A tryptophan on a strand, surrounded by leucines and a valine, marked the binding site on immunity protein 61 of a polymorphic toxin system from Microbacteriaceae. The binder was a nanobody, numbered here sequentially along its chain. All structures and effects on binding came from computer prediction, and none from a laboratory test.

Target sequence: MTHADRDDATIALLVESAEAAGLKRRERPDALLVLRDPEMTYTLSERDGLFIVQSSDRGTAPWLAMASEQLEVAAAGLLLLIAVPLRQQLGLPHLEAPRELADGVTLVPDVDGLRLSWSEAGQQRSAWFPDSHAGRRSAVEFSHAAGHPPEMVAVSVRDPRGAPLFAR

Starting nanobody: EVQLQASGGGLVQAGGSLRLSCAASRSLSGALSLGWYRQAPGKQRELVASINLFGRTRYPDSVKGRFAISRDNAENTVYLQMNSLKPEDTAVYYCNTDYIDGTQFWGQGTQVTVSS

Computed backbone of the complex, before any changes:
């Protein structure tokens, strides 16, 4: 499977999950994906070698929710954001947020934010999150997806108990 | 609002070196990307170096191995070290910040002239 084929599959997974969540896709030349409902806009874009996940609510200025060097990592982060409307559409209970970092990750301050780092097949990977209460909670939640393909996140957010990644 | 002041340009002989500086009036923290661009008369402005939020640098082939971007967060300053200069490097050099919301801030240019 080529790199472009994996990227296409990742975008298709996001679109399918967004549609199931009741989000509508919008076209924008400067973004890979724009997903909306009346309350929220989520944007995935690529800028200077980074995949950028942004969100905004009801006309507020967008904020950076997460950044990563890999599309699959950013996609996993986006899936976790849209998991709330997705689970509502599926009639599933709210997932309880993890309280602790997953094993094998580190979370440290970096450039007005938080850097989550982990090792994946001998390579160091990382993701950036805002330095706020919400950003820290997102980093802790994402730590349980770190090192797993976005398809595993998509399965987990559709499971009533969040299995396999988020089940207690 | 960010104000950027670029300096360090001048006249230099081919094969020489220059170090450009870009001082920001406020913190550069949270900028998605910091960069140097250049524009020669009659040409489009082109990227010559960038450093992103993750510390990765990018260079076009025309300057790769000769130019190096760096930053000093304590001084809110971005640098461009230019070595092995060629007459083709003659241009006005601009520094730039690119913020998360898509806004960009540009410095005043500094002229670099490389004589043969």
């Amino acid at each position: 499977m080529t790199h472009a084929d994996r990227d296409d599959a990742t975008i298709a997974l996001l679109v399918e999950s967004a549609e199931a969540a009741g989000l509508k896709r919008r076209e924008r030349p400067d973004a890979l994906l724009v997903l909306r409902d009346p309350e929220m806009t989520y944007t995935l874009s690529e800028r200077d070698g980074l995949f950028i996940v942004q969100s905004s609510d009801r006309g507020t200025a967008p904020w950076l929710a997460m950044a990563s060097e890999q599309l699959e990592v950013a996609a996993a982060g986006l899936l976790l954001l849209i998991a709330v409307p997705l689970r509502q559409q599926l009639g599933l209970p709210h997932l309880e947020a993890p309280r602790e970092l997953a094993d094998g990750v580190t979370l440290v301050p970096d450039v007005d934010g938080l850097r989550l780092s982990w090792s994946e097949a001998g390579q160091q990977r990382s993701a950036w999150f805002p330095d706020s209460h919400a950003g820290r909670r997102s980093a802790v939640e994402f730590s349980h997806a770190a090192g797993h393909p976005p398809e595993m996140v998509a399965v987990s957010v559709r499971d009533p108990r969040g299995a396999p990644l988020f089940a207690r | 609002e960010v104000q950027l002041q670029a300096s360090g340009g001048g006249l230099v002989q081919a094969g020489g070196s220059l170090r450009l500086s870009c001082a920001a009036s406020r913190s550069l923290s949270g900028a998605l990307s910091l960069g140097w661009y250049r524009q020669a008369p009659g040409k489009q402005r082109e990227l010559v170096a960038s450093i992103n939020l993750f510390g990765r640098t990018r260079y076009p082939d025309s300057v790769k191995g000769r130019f190096a971007i760096s930053r000093d967060n304590a001084e809110n300053t971005v640098y461009l070290q230019m070595n092995s200069l060629k007459p083709e490097d003659t241009a006005v050099y601009y520094c730039n910040t690119d913020y998360i919301d898509g806004t960009q801030f540009w410095g005043q240019g500094t002229q670099v002239t490389v004589s043969s």

At the start, the nanobody's L53 and F54 in CDR2 lay against target W128, while its R56, R58 and D98 formed salt bridges with target E69, D48 and R47, respectively. Each round mutated the best design so far, called the reference.

When L53M/R56S was introduced into the starting design, predicted binding improved. In CDR2, M53 kept the leucine's contacts with target V111 and W128 and also reached target L50, as suits a longer, flexible side chain. S56 replaced the salt bridge to target E69 with a hydrogen bond. Nearby, the binder's N52 gained a bond to E69 and its R58 lost its salt bridge. Neither mutation could be credited alone, and both were carried forward.

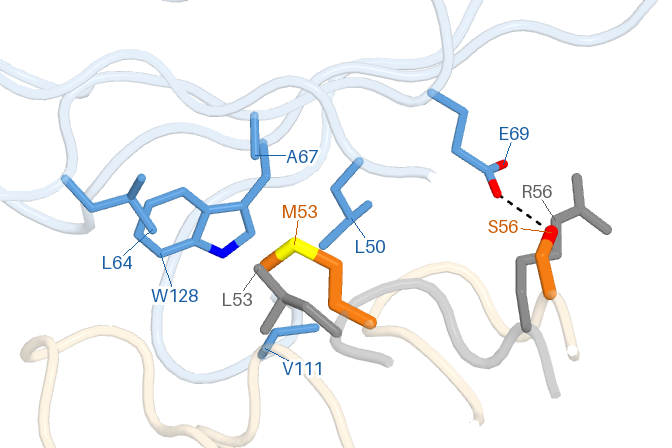
L53M/R56S near target L50, E69, V111 and W128, with old side chains gray, new ones orange and target residues blue. Throughout, dashed lines are the polar contacts of just the one model drawn; some don't hold up in repeat predictions, and the text doesn't count them.

Engineered into the reference, G30S/I100R loosened predicted binding. S30 in CDR1 only grazed target D112. In CDR3, R100 still lay against target L64 and W128 and bonded to the backbone of V111, but lost the isoleucine's contact with D112. The binder's M53 also lost V111. A charge may have been unwelcome on this greasy surface.

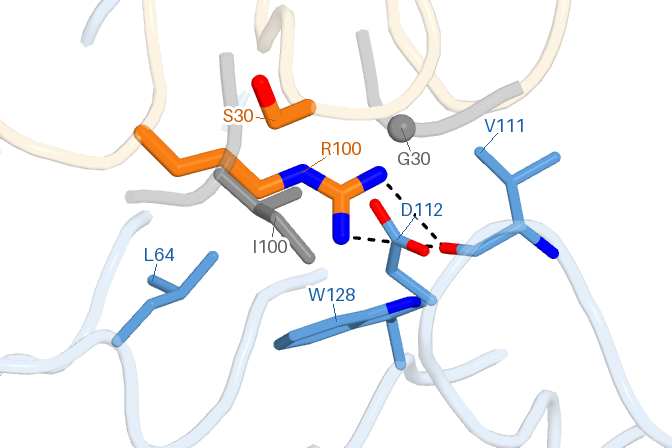
G30S/I100R near target L64, V111, D112 and W128.

For the S56V/I100V variant, modelled binding was far worse, and no reliable pose emerged. Valine could not make the hydrogen bond from S56 to target E69, and it shortened the side chain resting on target L64 and W128. Either change might have been responsible.

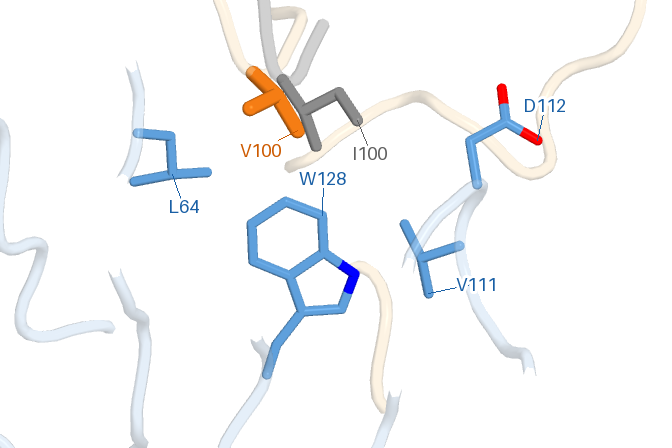
I100V near target L64, V111, D112 and W128, with the variant overlaid on the reference pose.

With G30W/L32I/N96V in the reference, predicted binding declined. Neither W30 nor V96, in CDR3, found a steady partner. In CDR1, I32 kept the leucine's contact with target I52 but traded target L50 for R47. The mutations thus offered little new packing, though their separate effects were unknown.

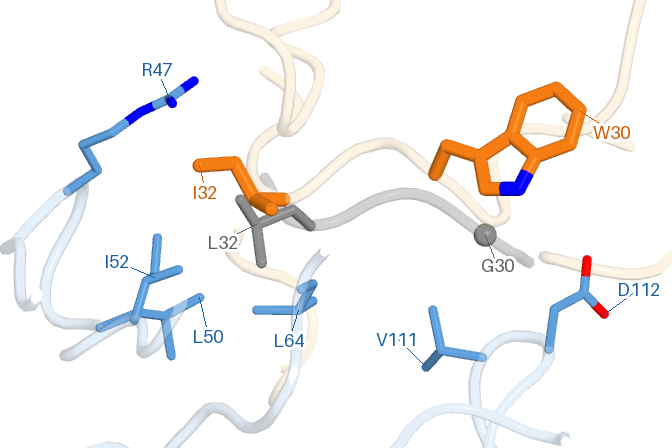
G30W/L32I near target R47, L50, I52, V111 and D112.

The G30Q/S56T mutations weakened computed binding. Q30 packed against target D112 and hydrogen-bonded to it, where glycine had hardly made contact, and T56 kept the bond to target E69. These contacts did not explain the decline.

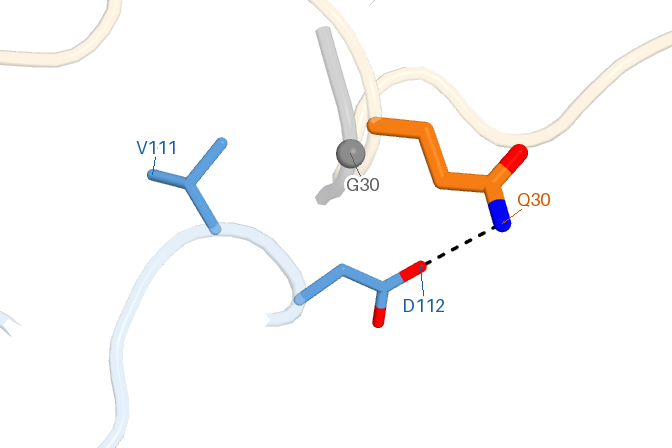
G30Q near target V111 and D112.

For the N52T variant, the interface was predicted to bind far worse. N52 in CDR2 had bonded to the backbone of target D48, packed on L50 and bonded to E69. Threonine retained only the last of these, and the binder's S29 and R58 lost contacts with target D112 and D48, respectively. The longer amide apparently spanned a gap that a short, branched side chain could not.

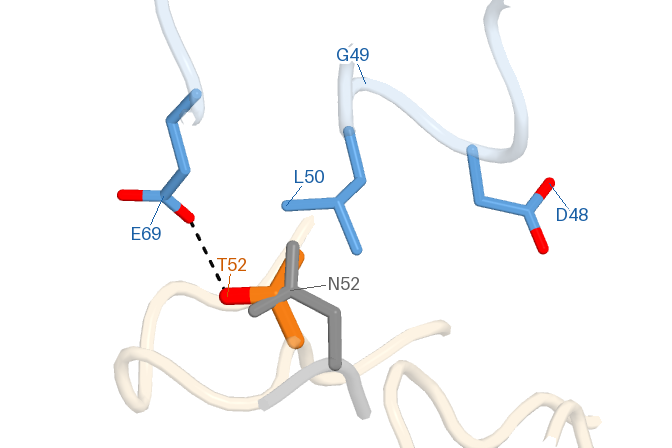
N52T near target D48, G49, L50 and E69.

When F54N/N96D was introduced, predicted binding fell sharply, and the complex could not be modelled with confidence. F54 had nestled among target L50, A67, S68, E69, R115, S126 and A127, whereas N96 had only brushed target R47. Replacing that ring with a small polar group was the likelier cause, although it was not tested alone.

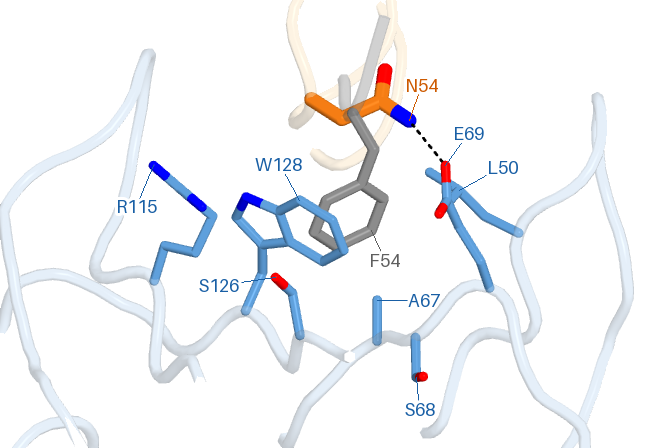
F54N near target L50, A67, S68, E69, R115, S126 and W128.

Engineered into the reference, G102L tightened predicted binding. This CDR3 glycine had made no lasting contact, but leucine reached target Q54, P62 and W63. Covering that patch with a nonpolar side chain seemed to outweigh the loss of the bond from the binder's N52 to the target D48 backbone. The variant became the reference.

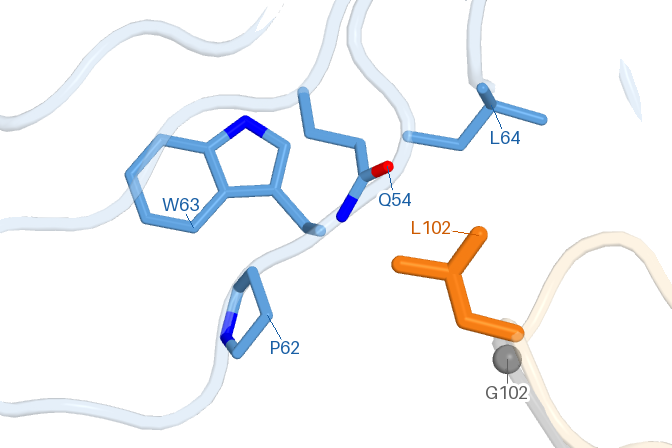
G102L near target Q54, P62, W63 and L64.

The S29N variant was predicted to bind no differently. S29 in CDR1 had hydrogen-bonded to target D112, while asparagine only skimmed V111 and D112. That bond evidently contributed little, and the reference stood.

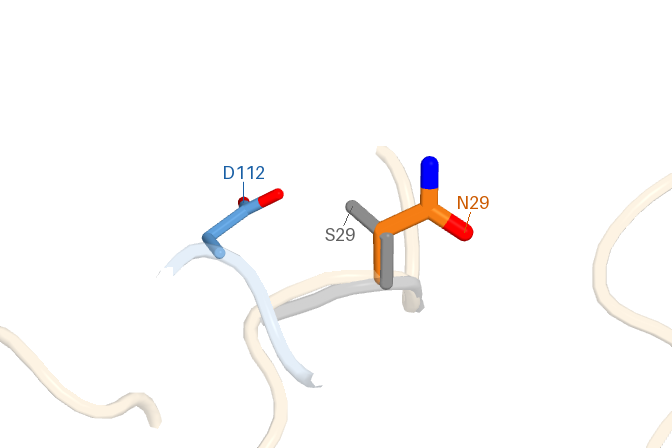
S29N near target D112.

When S33Y/D98E was introduced, modelled binding held steady. In CDR1, Y33 gave up the serine's hydrogen bond and packing with target D48 and leaned on R47 instead. In CDR3, E98 preserved the salt bridge to R47 but not the packing. The exchanges appeared to balance, and neither was kept.

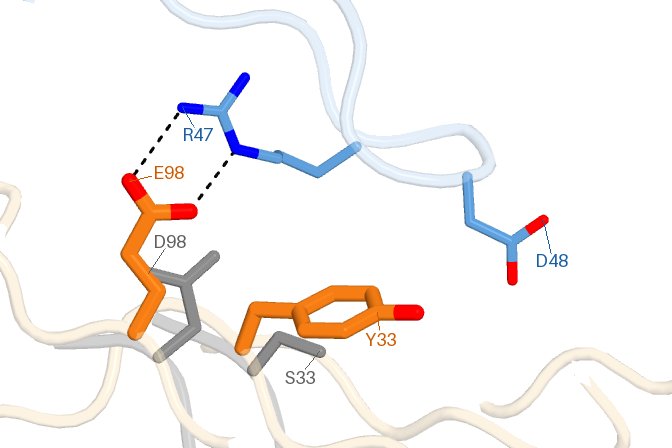
S33Y/D98E near target R47 and D48.

The G30S/S33Y mutations preserved predicted binding. S30 packed on target D112 in place of the glycine's backbone hydrogen bond. This time Y33 touched both target R47 and D48 and kept the bond to D48. The binder's Y37 gained a bond to R47, while its D98 stopped packing there. This edge seemed to accept several arrangements, and the reference was unchanged.

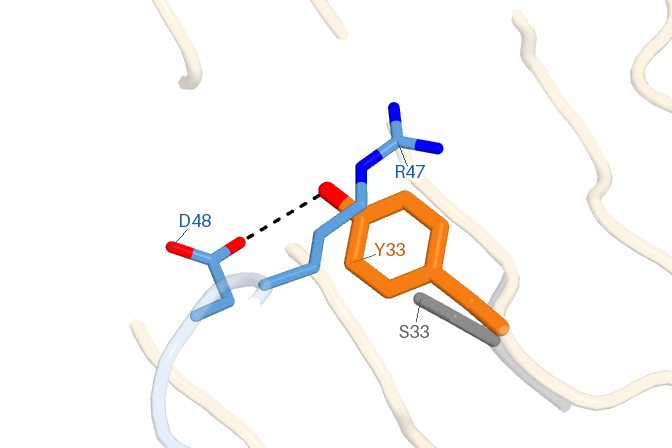
S33Y near target R47 and D48.

For the I51L/D98L/I100V variant, the interface was predicted to bind better. Position 51 in CDR2 had no steady target contact before or after. L98 gave up the salt bridge but still packed on target R47, whose long stem can accommodate a nonpolar neighbor. V100 kept target L64 and W128 and released D112. Elsewhere in the binder, Q104 bonded to target R47, L32 reached target L64, and N52 regained its bond to the target D48 backbone. All three mutations were carried forward and shared the credit. Since valine was tolerated at 100 here, S56V became the stronger suspect in the third round.

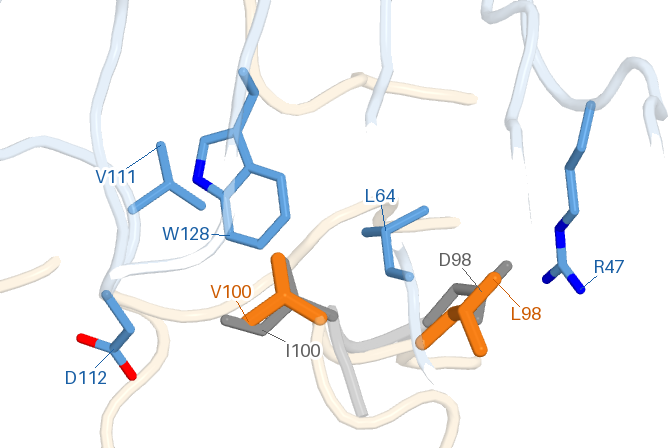
D98L/I100V near target R47, L64, V111, D112 and W128.

With S29N/M53G/L102F in the reference, predicted binding dropped steeply. N29 made a backbone-to-backbone bond with target D112. G53 lost the methionine's packing on target L50, V111 and W128, and F102 kept target Q54 and L64 but exchanged P62 and W63 for I52. As S29N had been neutral earlier, the gap left at 53 was a plausible cause, possibly compounded by the bulkier 102.

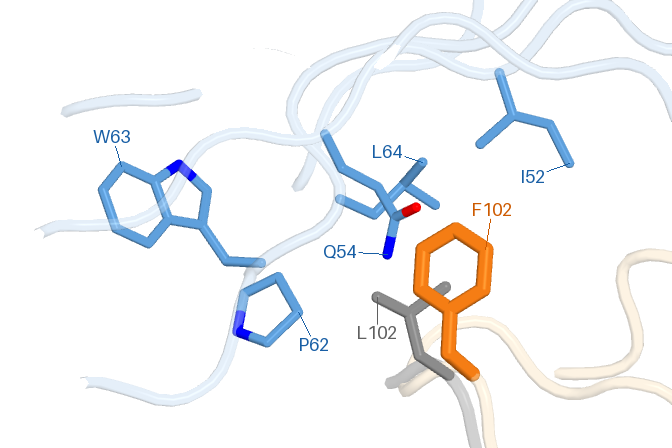
L102F near target I52, Q54, P62, W63 and L64.

Engineered into the reference, S29D/L102G left computed binding about the same and was not kept. D29 lost the hydrogen bond to target D112, and G102 lost all the packing on target Q54, P62, W63 and L64. Given the earlier gain from leucine, the contacts did not explain this result. Its value may have depended on the surrounding sequence.

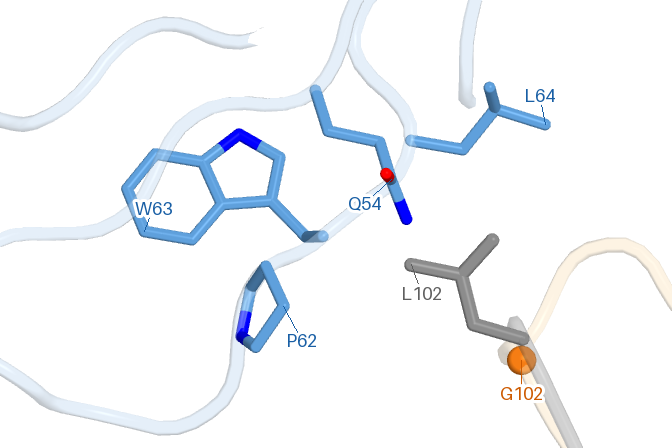
L102G near target Q54, P62, W63 and L64.

The L32W variant was predicted to bind far worse. Tryptophan kept the leucine's contacts with target L50 and L64 and added I52, A67 and W128. However, the binder's F54 lost target A67, its V100 lost target L64, and its S29 lost the bond to target D112. The large ring probably crowded out neighbors that had already fitted well.

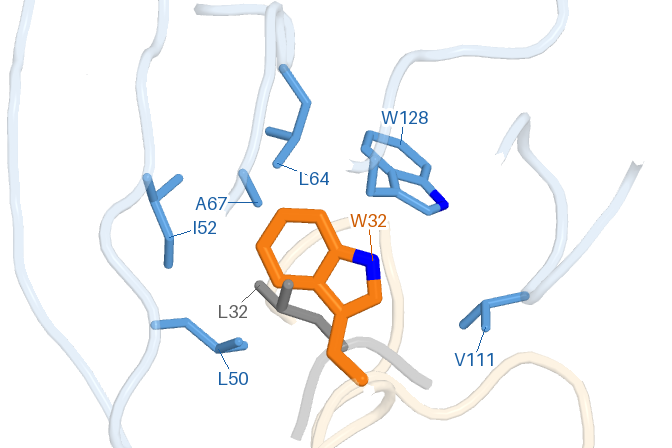
L32W near target L50, I52, L64, A67, V111 and W128.

The best design came from the twelfth round and carried I51L/L53M/R56S/D98L/I100V/G102L. It had a confidently modelled interface and was predicted to bind far better than the start.

Final nanobody: EVQLQASGGGLVQAGGSLRLSCAASRSLSGALSLGWYRQAPGKQRELVASLNMFGSTRYPDSVKGRFAISRDNAENTVYLQMNSLKPEDTAVYYCNTLYVDLTQFWGQGTQVTVSS

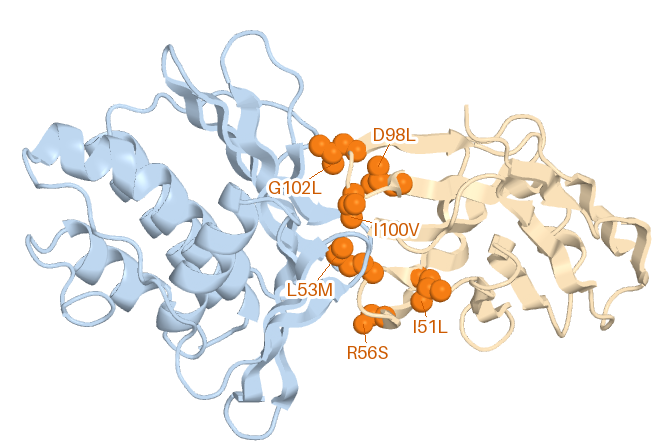
The final complex, with the target pale blue, the binder pale orange and the mutated side chains as orange spheres.

Overall, the predictions favored a closely fitted nonpolar center over target L50, L64, A67, V111 and W128, supplied by the binder's L32, M53, F54 and V100. Beside it, they favored asparagine at binder position 52 to span target D48 and E69, and serine at 56 to bond to E69. Leucine at 102 helped in one setting but appeared dispensable in another. The starting salt bridges were not required, and binder positions 29, 33 and 98 tolerated substitution. The clearest changes to avoid were threonine at 52 and tryptophan at 32. On the weaker evidence of combined mutations, the predictions also disfavored stripping the large side chains from 53 or 54, valine at 56, and arginine at 100.